Let's begin with the surface our binder covers: a loop carrying histidine and phenylalanine, the largely hydrophobic start of a helix, and a neighbouring strand. They belong to a 3-hydroxyacyl-ACP dehydratase from Flavobacteriaceae.

Here is the target: MNLDNFYKIQSRKLVDESSLSVTLQLNDAHIIYTGHFPNHPVLPGVAMFQIIKELSEEHFNTTFFMQHVSRAKFLNLVDPFQNNVLVFQLVFQQEENTLKVKNSTTFANGVSVMQCSLVFRELC

And here is our starting minibinder, with 63 residues and three helices: DDDFDFDDEEERSEVFNRIYEENGGKPSEKVFKKLVKIAKKMLKNMGKEPTEENALELIYGVR

Predicted complex (target, then binder):
Amino acid sequence: MNLDNFYKIQSRKLVDESSLSVTLQLNDAHIIYTGHFPNHPVLPGVAMFQIIKELSEEHFNTTFFMQHVSRAKFLNLVDPFQNNVLVFQLVFQQEENTLKVKNSTTFANGVSVMQCSLVFRELC
Amino acid sequence: DDDFDFDDEEERSEVFNRIYEENGGKPSEKVFKKLVKIAKKMLKNMGKEPTEENALELIYGVR
């Protein structure tokens, strides 16, 4: 329920063997925005980490657990009533039981929103 | 990372209060609890203590 119905994927594009570009639309009617923040809807940073995890799980068809977050830079706030389309550009590096993900998130016009590096581990 | 090596709880509260001021106020209690629950699950998977302070750092991307 917390992040149920949070976004819809508009497109996925394999840029190369290890790179994925995902365009998605945030659900601007999500209950999270009624409270984060009152009268100032802002996409929470933790929601962006959750989205990246879900996009990676869908791409590799496996369950991941977030092991590490580094180099997170939030360059622009996202008000989904003003800009609800985001582009996640993900670069993957698989190692044994871990997946390293470099993320660059932009608005549809290419303006940067957030950058981070994540490490996930597989359960099985 | 001058604001992320806090000495005590009061210093951490002041940083988060500044974040709230920059964003027009605190999150509502219901929404805050949902965000904290998500963040605590991530912290547990990362082998970190699932404290509210650690959760807030993830929620606002502070580290």

Nothing here is measured; every structure and outcome is predicted. A script chooses the mutations, always making them on the best binder so far, the current lead.

## Variant 1: N23Y, K26Y, P27T

The binder's Asn23 and Pro27 rest against target Phe37, with Pro27 also meeting His36, while Lys26 only grazes that loop. This variant shows greatly reduced predicted binding. It has no reliable docked position, so we cannot say which mutation is responsible.

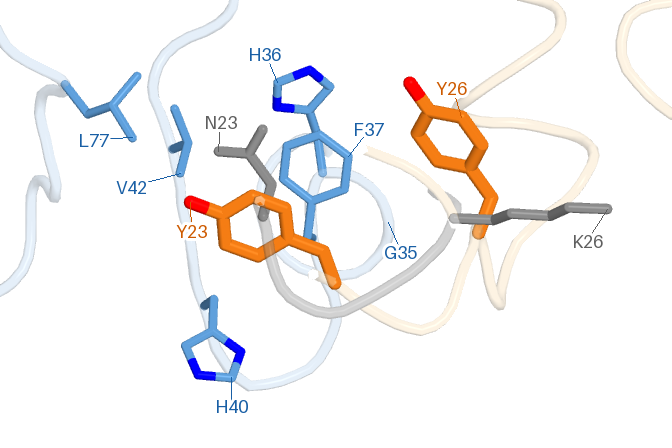
N23Y and K26Y near target His36, Phe37 and His40, with old side chains gray, new ones orange and target residues blue. Throughout, dashed lines are the polar contacts of just the one model drawn; some don't hold up in repeat predictions, and the text doesn't count them.

## Variant 2: M46H, I59K, R63F

Binder Met46 lies along target residues Met66 to Val69, Ile59 meets target Gly45 and Val46, and Arg63 makes only glancing contact. Prediction places the variant far below the current lead. No convincing complex emerges; perhaps making two hydrophobic contact residues polar costs too much.

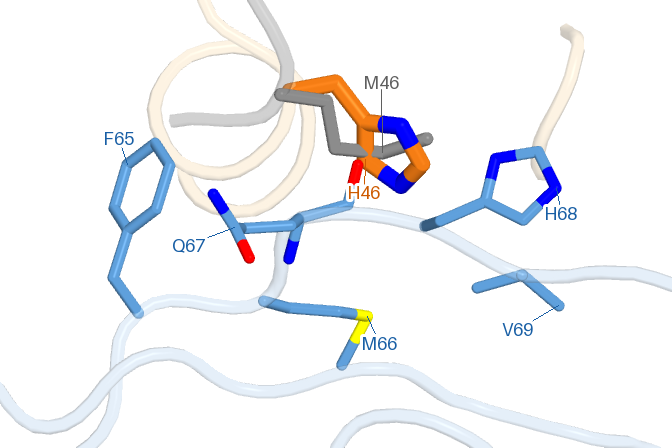
M46H beside the target strand from Phe65 to Val69.

## Variant 3: G24L, P27S, V31M

Binder Gly24 has no lasting contact, Pro27 touches target His36 and Phe37, and Val31 sits on target Ile32 and Gly35. Together these mutations are a large loss for predicted binding. The docking becomes uncertain, possibly because replacing both glycine and proline reshapes the binder's loop.

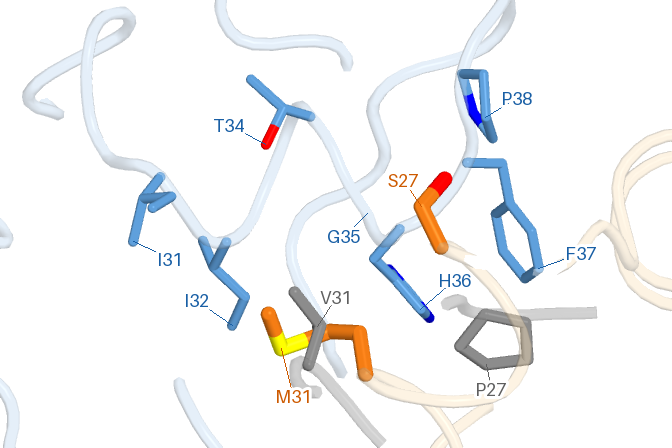
V31M and P27S near target Ile32, Gly35, His36 and Phe37.

## Variant 4: A39V, M42V, N45F

In the binder's second helix, Ala39 brushes target Val46, Met42 nestles among target Val46, Phe49, Gln50 and Met66, and Asn45 meets target Phe65 and Arg121. The variant shows reduced binding in the model, with no dependable placement. Two valines, which suit helices poorly, may contribute.

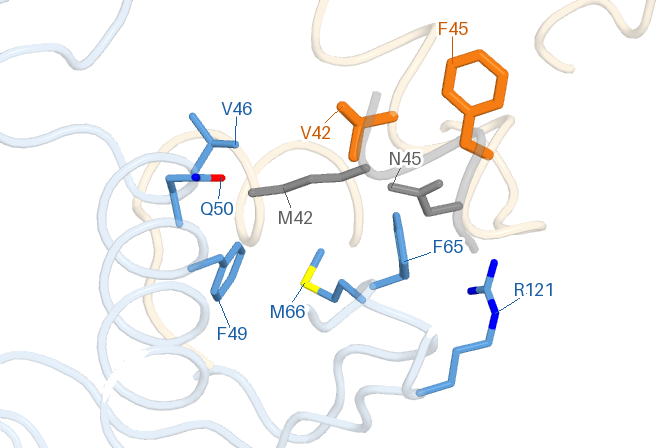
N45F and M42V laid onto the earlier design's pose, near target Val46, Phe49, Phe65 and Met66.

## Variant 5: E9F

Glu9, in the binder's opening loop, has no consistent partner on the target. The calculation puts E9F above the current lead, so we carry it forward. Phe9 now leans on target Ala72, and binder Asp2 forms a salt bridge with target Arg71, although binder Pro27 leaves target Phe37. The ring plausibly helps anchor a loose loop.

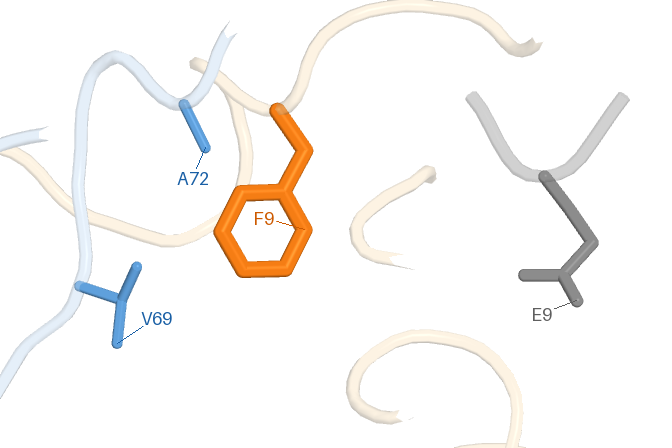
E9F near target Val69 and Ala72, with the old binder laid onto the new pose.

## Variant 6: D5E, N17K, I38L

Binder Asp5 skims the target around Val69, Asn17 has no regular contact, and Ile38 touches target Leu3. The combination is predicted to be roughly binding-neutral, and we leave it behind. Leu38 also reaches target Asn2, Val46 and Gln50, but losses elsewhere, including the salt bridge to target Arg71, may offset that.

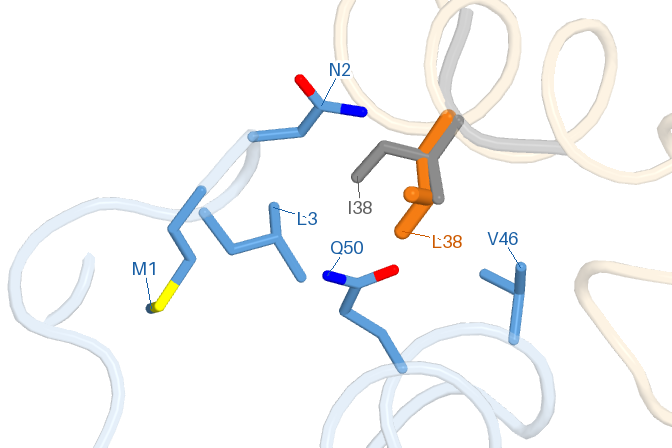
I38L among target Asn2, Leu3, Val46 and Gln50.

## Variant 7: E10D, Y20M, N45E

Binder Glu10 rests on target Lys73, Tyr20 hardly reaches target Phe37, and Asn45 lies against target Phe65. This variant shows improved predicted binding and becomes the current lead.

Glu45 hydrogen-bonds to the backbone of target Met66, while its own backbone bonds to target Arg121. Met20 settles onto target Phe37, and Asp10 loses its contact. The new bonds and the methionine's packing could both help, but this comparison cannot separate them.

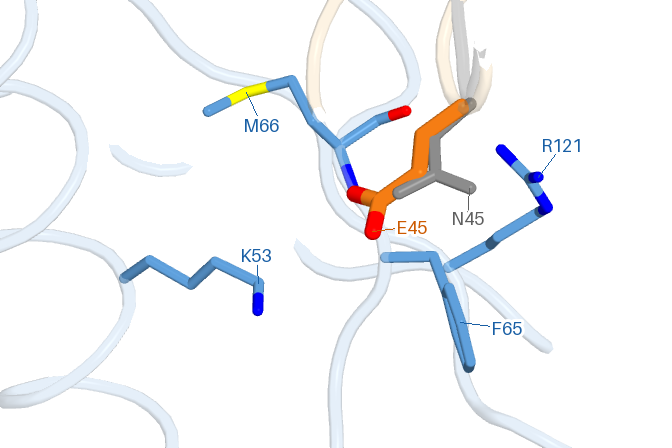
N45E with target Lys53, Phe65, Met66 and Arg121.

## Variant 8: I19Q, M46Y, L58M

Binder Ile19 covers target Phe37 and His40, while Met46 and Leu58 combine hydrophobic contacts with backbone bonds to target Met66 and Val46, respectively. Modelling ranks the variant far below the current lead. It finds no trustworthy arrangement; a polar glutamine or a bulky tyrosine might disrupt the packing.

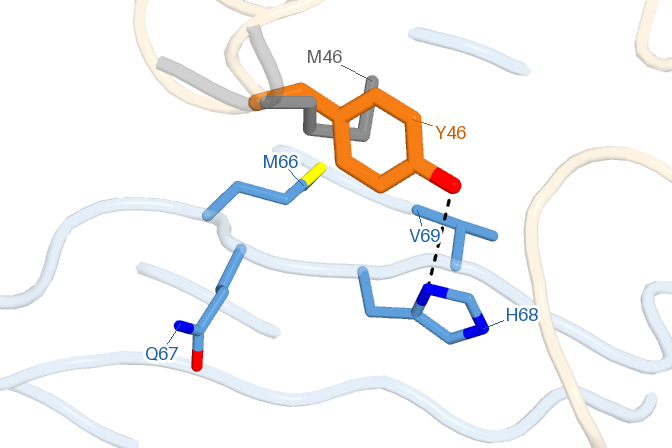
M46Y beside target Met66, Gln67, His68 and Val69.

## Variant 9: V15P

Val15, in the binder's first helix, touches target Leu77. V15P is about neutral for computed binding and is not kept. Proline only brushes Leu77, suggesting that this contact contributes little.

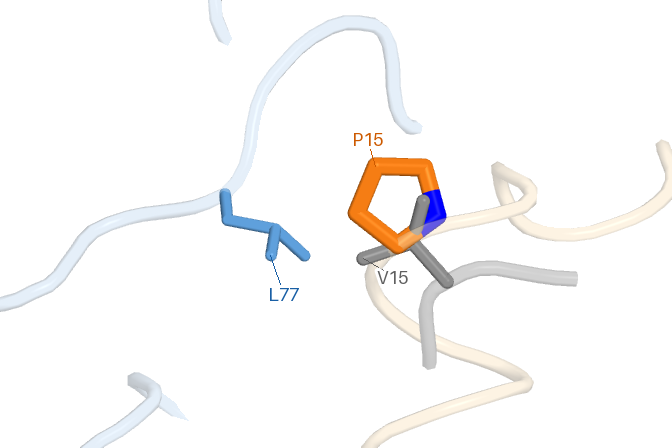
V15P beside target Leu77.

## Variant 10: F4W, M42Y, I59N

Binder Phe4 touches target Val69, while Met42 and Ile59 both press on target Val46. The variant shows essentially unchanged predicted binding, so the current lead stays. Tyr42 hydrogen-bonds to target Gln50, and Asn59 to the backbone of target Gly45 and Val46, while Trp4 leaves Val69. Gains and losses may cancel.

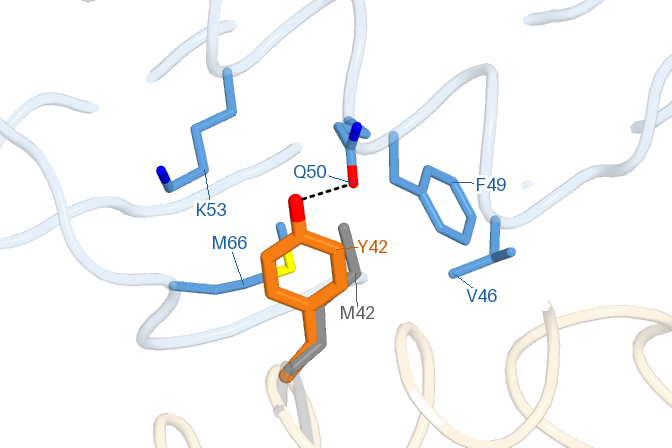
M42Y among target Val46, Phe49, Gln50, Lys53 and Met66.

## Variant 11: E45L

Recall that binder Glu45 hydrogen-bonds to target Met66 and Arg121. Prediction places E45L far below the current lead. Leucine still touches target Phe65, but both bonds disappear. Because this mutation comes alone, we can infer that hydrophobic contact here is a poor substitute for glutamate's polar interactions.

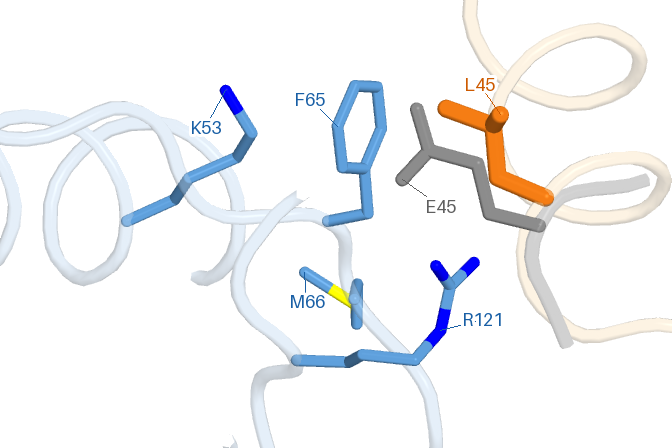
E45L with target Lys53, Phe65, Met66 and Arg121.

## Variant 12: K37E

Lys37, on the binder's second helix, just grazes target Asn2. K37E is approximately binding-neutral in the model, and we set it aside. Glutamate makes the same faint contact, so charge probably matters little here.

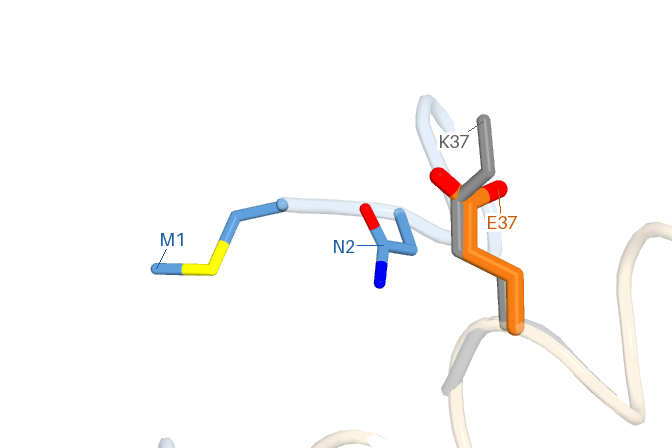
K37E near target Met1 and Asn2.

## Variant 13: F4Y, V31Y, I59Y

Binder Phe4 meets target Val69, Val31 meets target Ile32 and Gly35, and Ile59 bonds through its backbone to target Gly45 and Val46. This variant shows sharply reduced predicted binding. Tyr31 adds contact with target Ile31 and Tyr59 bonds to target His36, but binder positions 58 and 59 lose their backbone bonds. The larger rings may prevent close seating.

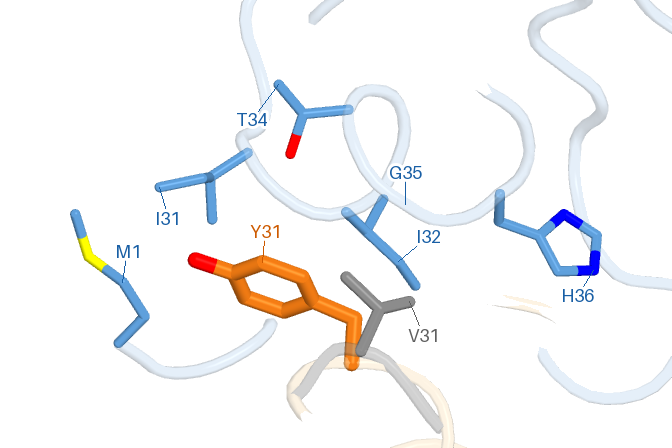
V31Y near target Ile31, Ile32, Gly35 and His36.

## Variant 14: F4Y

Now binder Phe4, which rests on target Val69, changes alone. The calculation leaves F4Y about level with the current lead, which stays. Tyr4 gives up that contact at little apparent cost, pointing to V31Y, I59Y or both as the source of the previous loss.

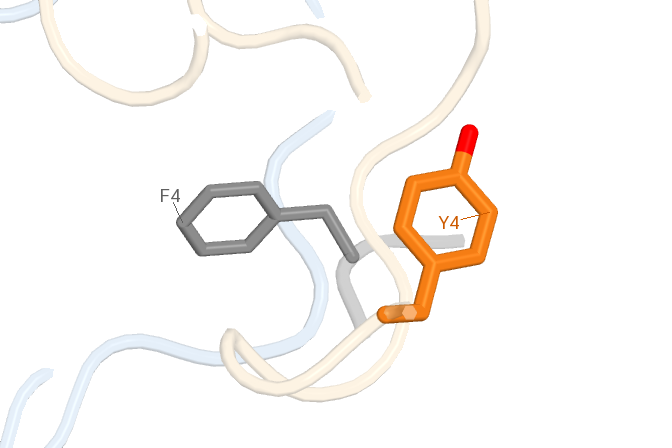
F4Y, with the old binder laid onto the new pose and no target residue close enough to draw.

## Variant 15: F6I, R12M, E45N

Binder Phe6 and Arg12 both touch target Phe74, while Glu45 bonds to the target strand. These mutations are a large loss for modelled binding. Ile6 disengages, Met12 shifts toward target Leu77, and Asn45 retains only target Phe65. Asparagine may be too short to replace glutamate, though the loop mutations could share the blame.

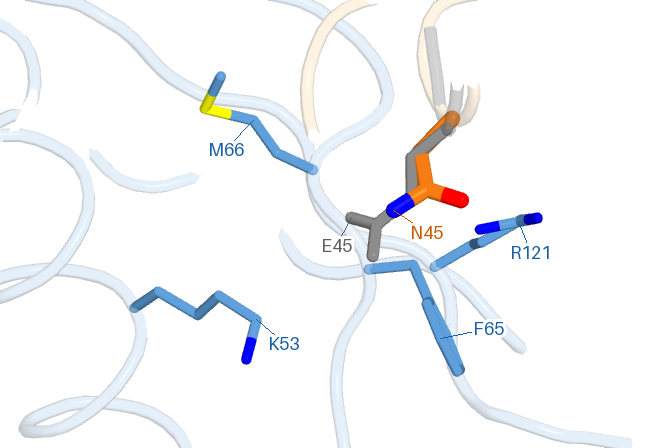
E45N with target Lys53, Phe65, Met66 and Arg121.

## Variant 16: E45K

Here we reverse the charge of binder Glu45, the partner of target Phe65, Met66 and Arg121. The E45K variant shows reduced predicted binding. Only the Phe65 contact survives. Lysine's side chain, like leucine's, cannot accept a hydrogen bond, which may explain the drop; the contacts don't explain why it suffers less.

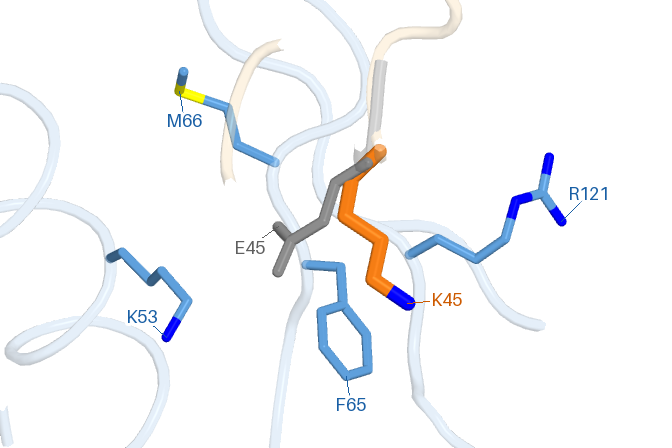
E45K with target Lys53, Phe65, Met66 and Arg121.

## Variant 17: V31A

Binder Val31 sits against target Ile32 and Gly35. Modelling puts V31A below the current lead. Alanine keeps both partners, but with two fewer methyl groups it presumably fills the space less well.

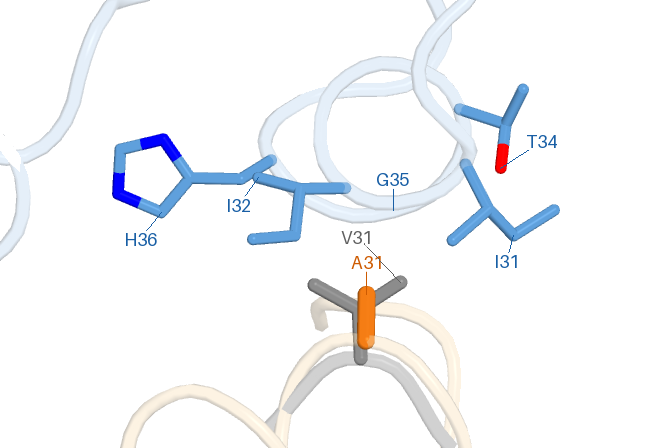
V31A near target Ile31, Ile32, Gly35 and His36.

## Variant 18: Y60E

Tyr60, in the binder's third helix, only skims target His36, Phe37 and Gly45. Y60E is a large gain for predicted binding, and we carry it forward. Glu60 lies against target His36 and hydrogen-bonds to it. A carboxylate is a good acceptor for histidine's ring, which may outweigh losses elsewhere, including binder Leu58's backbone bond to target Val46.

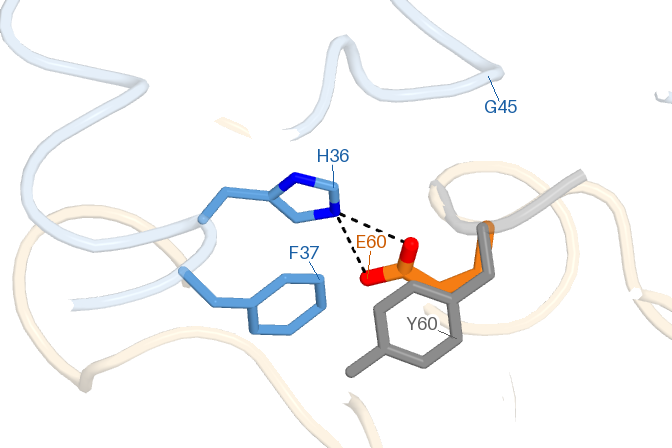
Y60E near target His36, Phe37 and Gly45.

## Variant 19: R12E

Arg12, in the binder's opening loop, leans on target Phe74. The R12E variant shows much the same predicted binding and is not adopted. Glu12 spreads along target residues Phe74 to Leu77, but binder Phe9 and Asp10 lose their contacts, perhaps an even trade.

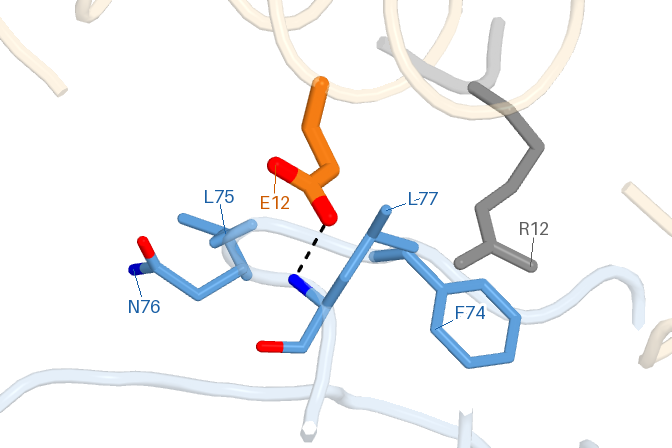
R12E near target Phe74 to Leu77, with the old binder laid onto the new pose.

## What this target wants

Our best design is variant 18, carrying E9F, E10D, Y20M, N45E and Y60E. It is predicted to bind far better than the start, with a confidently modelled interface.

Here is its sequence: DDDFDFDDFDERSEVFNRIMEENGGKPSEKVFKKLVKIAKKMLKEMGKEPTEENALELIEGVR

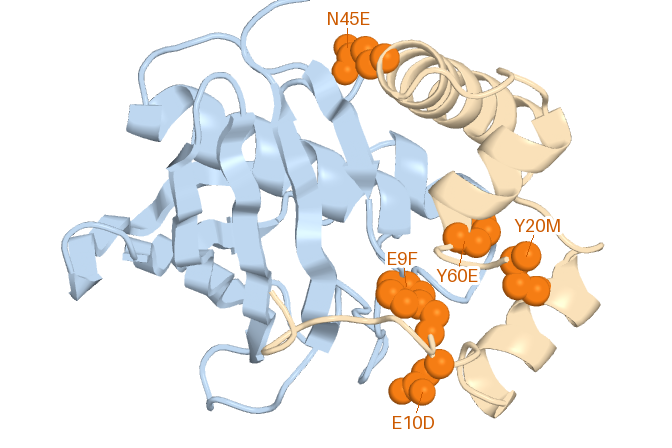
The final complex, with the target pale blue, the binder pale orange and side chains that differ from the start as orange spheres.

The predictions favor a hydrophobic face with well-placed hydrogen-bond acceptors. Binder Val31 and Leu35 cover target Ile32; Met42, Leu58 and Ile59 gather around target Val46; Met46 follows the target strand; and Ile19 and Met20 meet target Phe37. Backbone bonds join binder Ser28 to target Gly35, and Ile59 to target Gly45 and Val46.

Single mutations give the clearest advice. They favor glutamate at binder position 45 for the backbone of target Met66, glutamate at 60 for target His36, phenylalanine at 9 for target Ala72, and valine over alanine at 31. Binder positions 4, 12, 15 and 37 tolerate the single changes tried.

The predictions discourage leucine or lysine at 45. More tentatively, since those mutations come in groups, they discourage enlarging binder Val31 or replacing Pro27 or Met46. And a side chain that touches more of the target does not necessarily improve predicted binding, so we should always check what the rest of the interface gives up.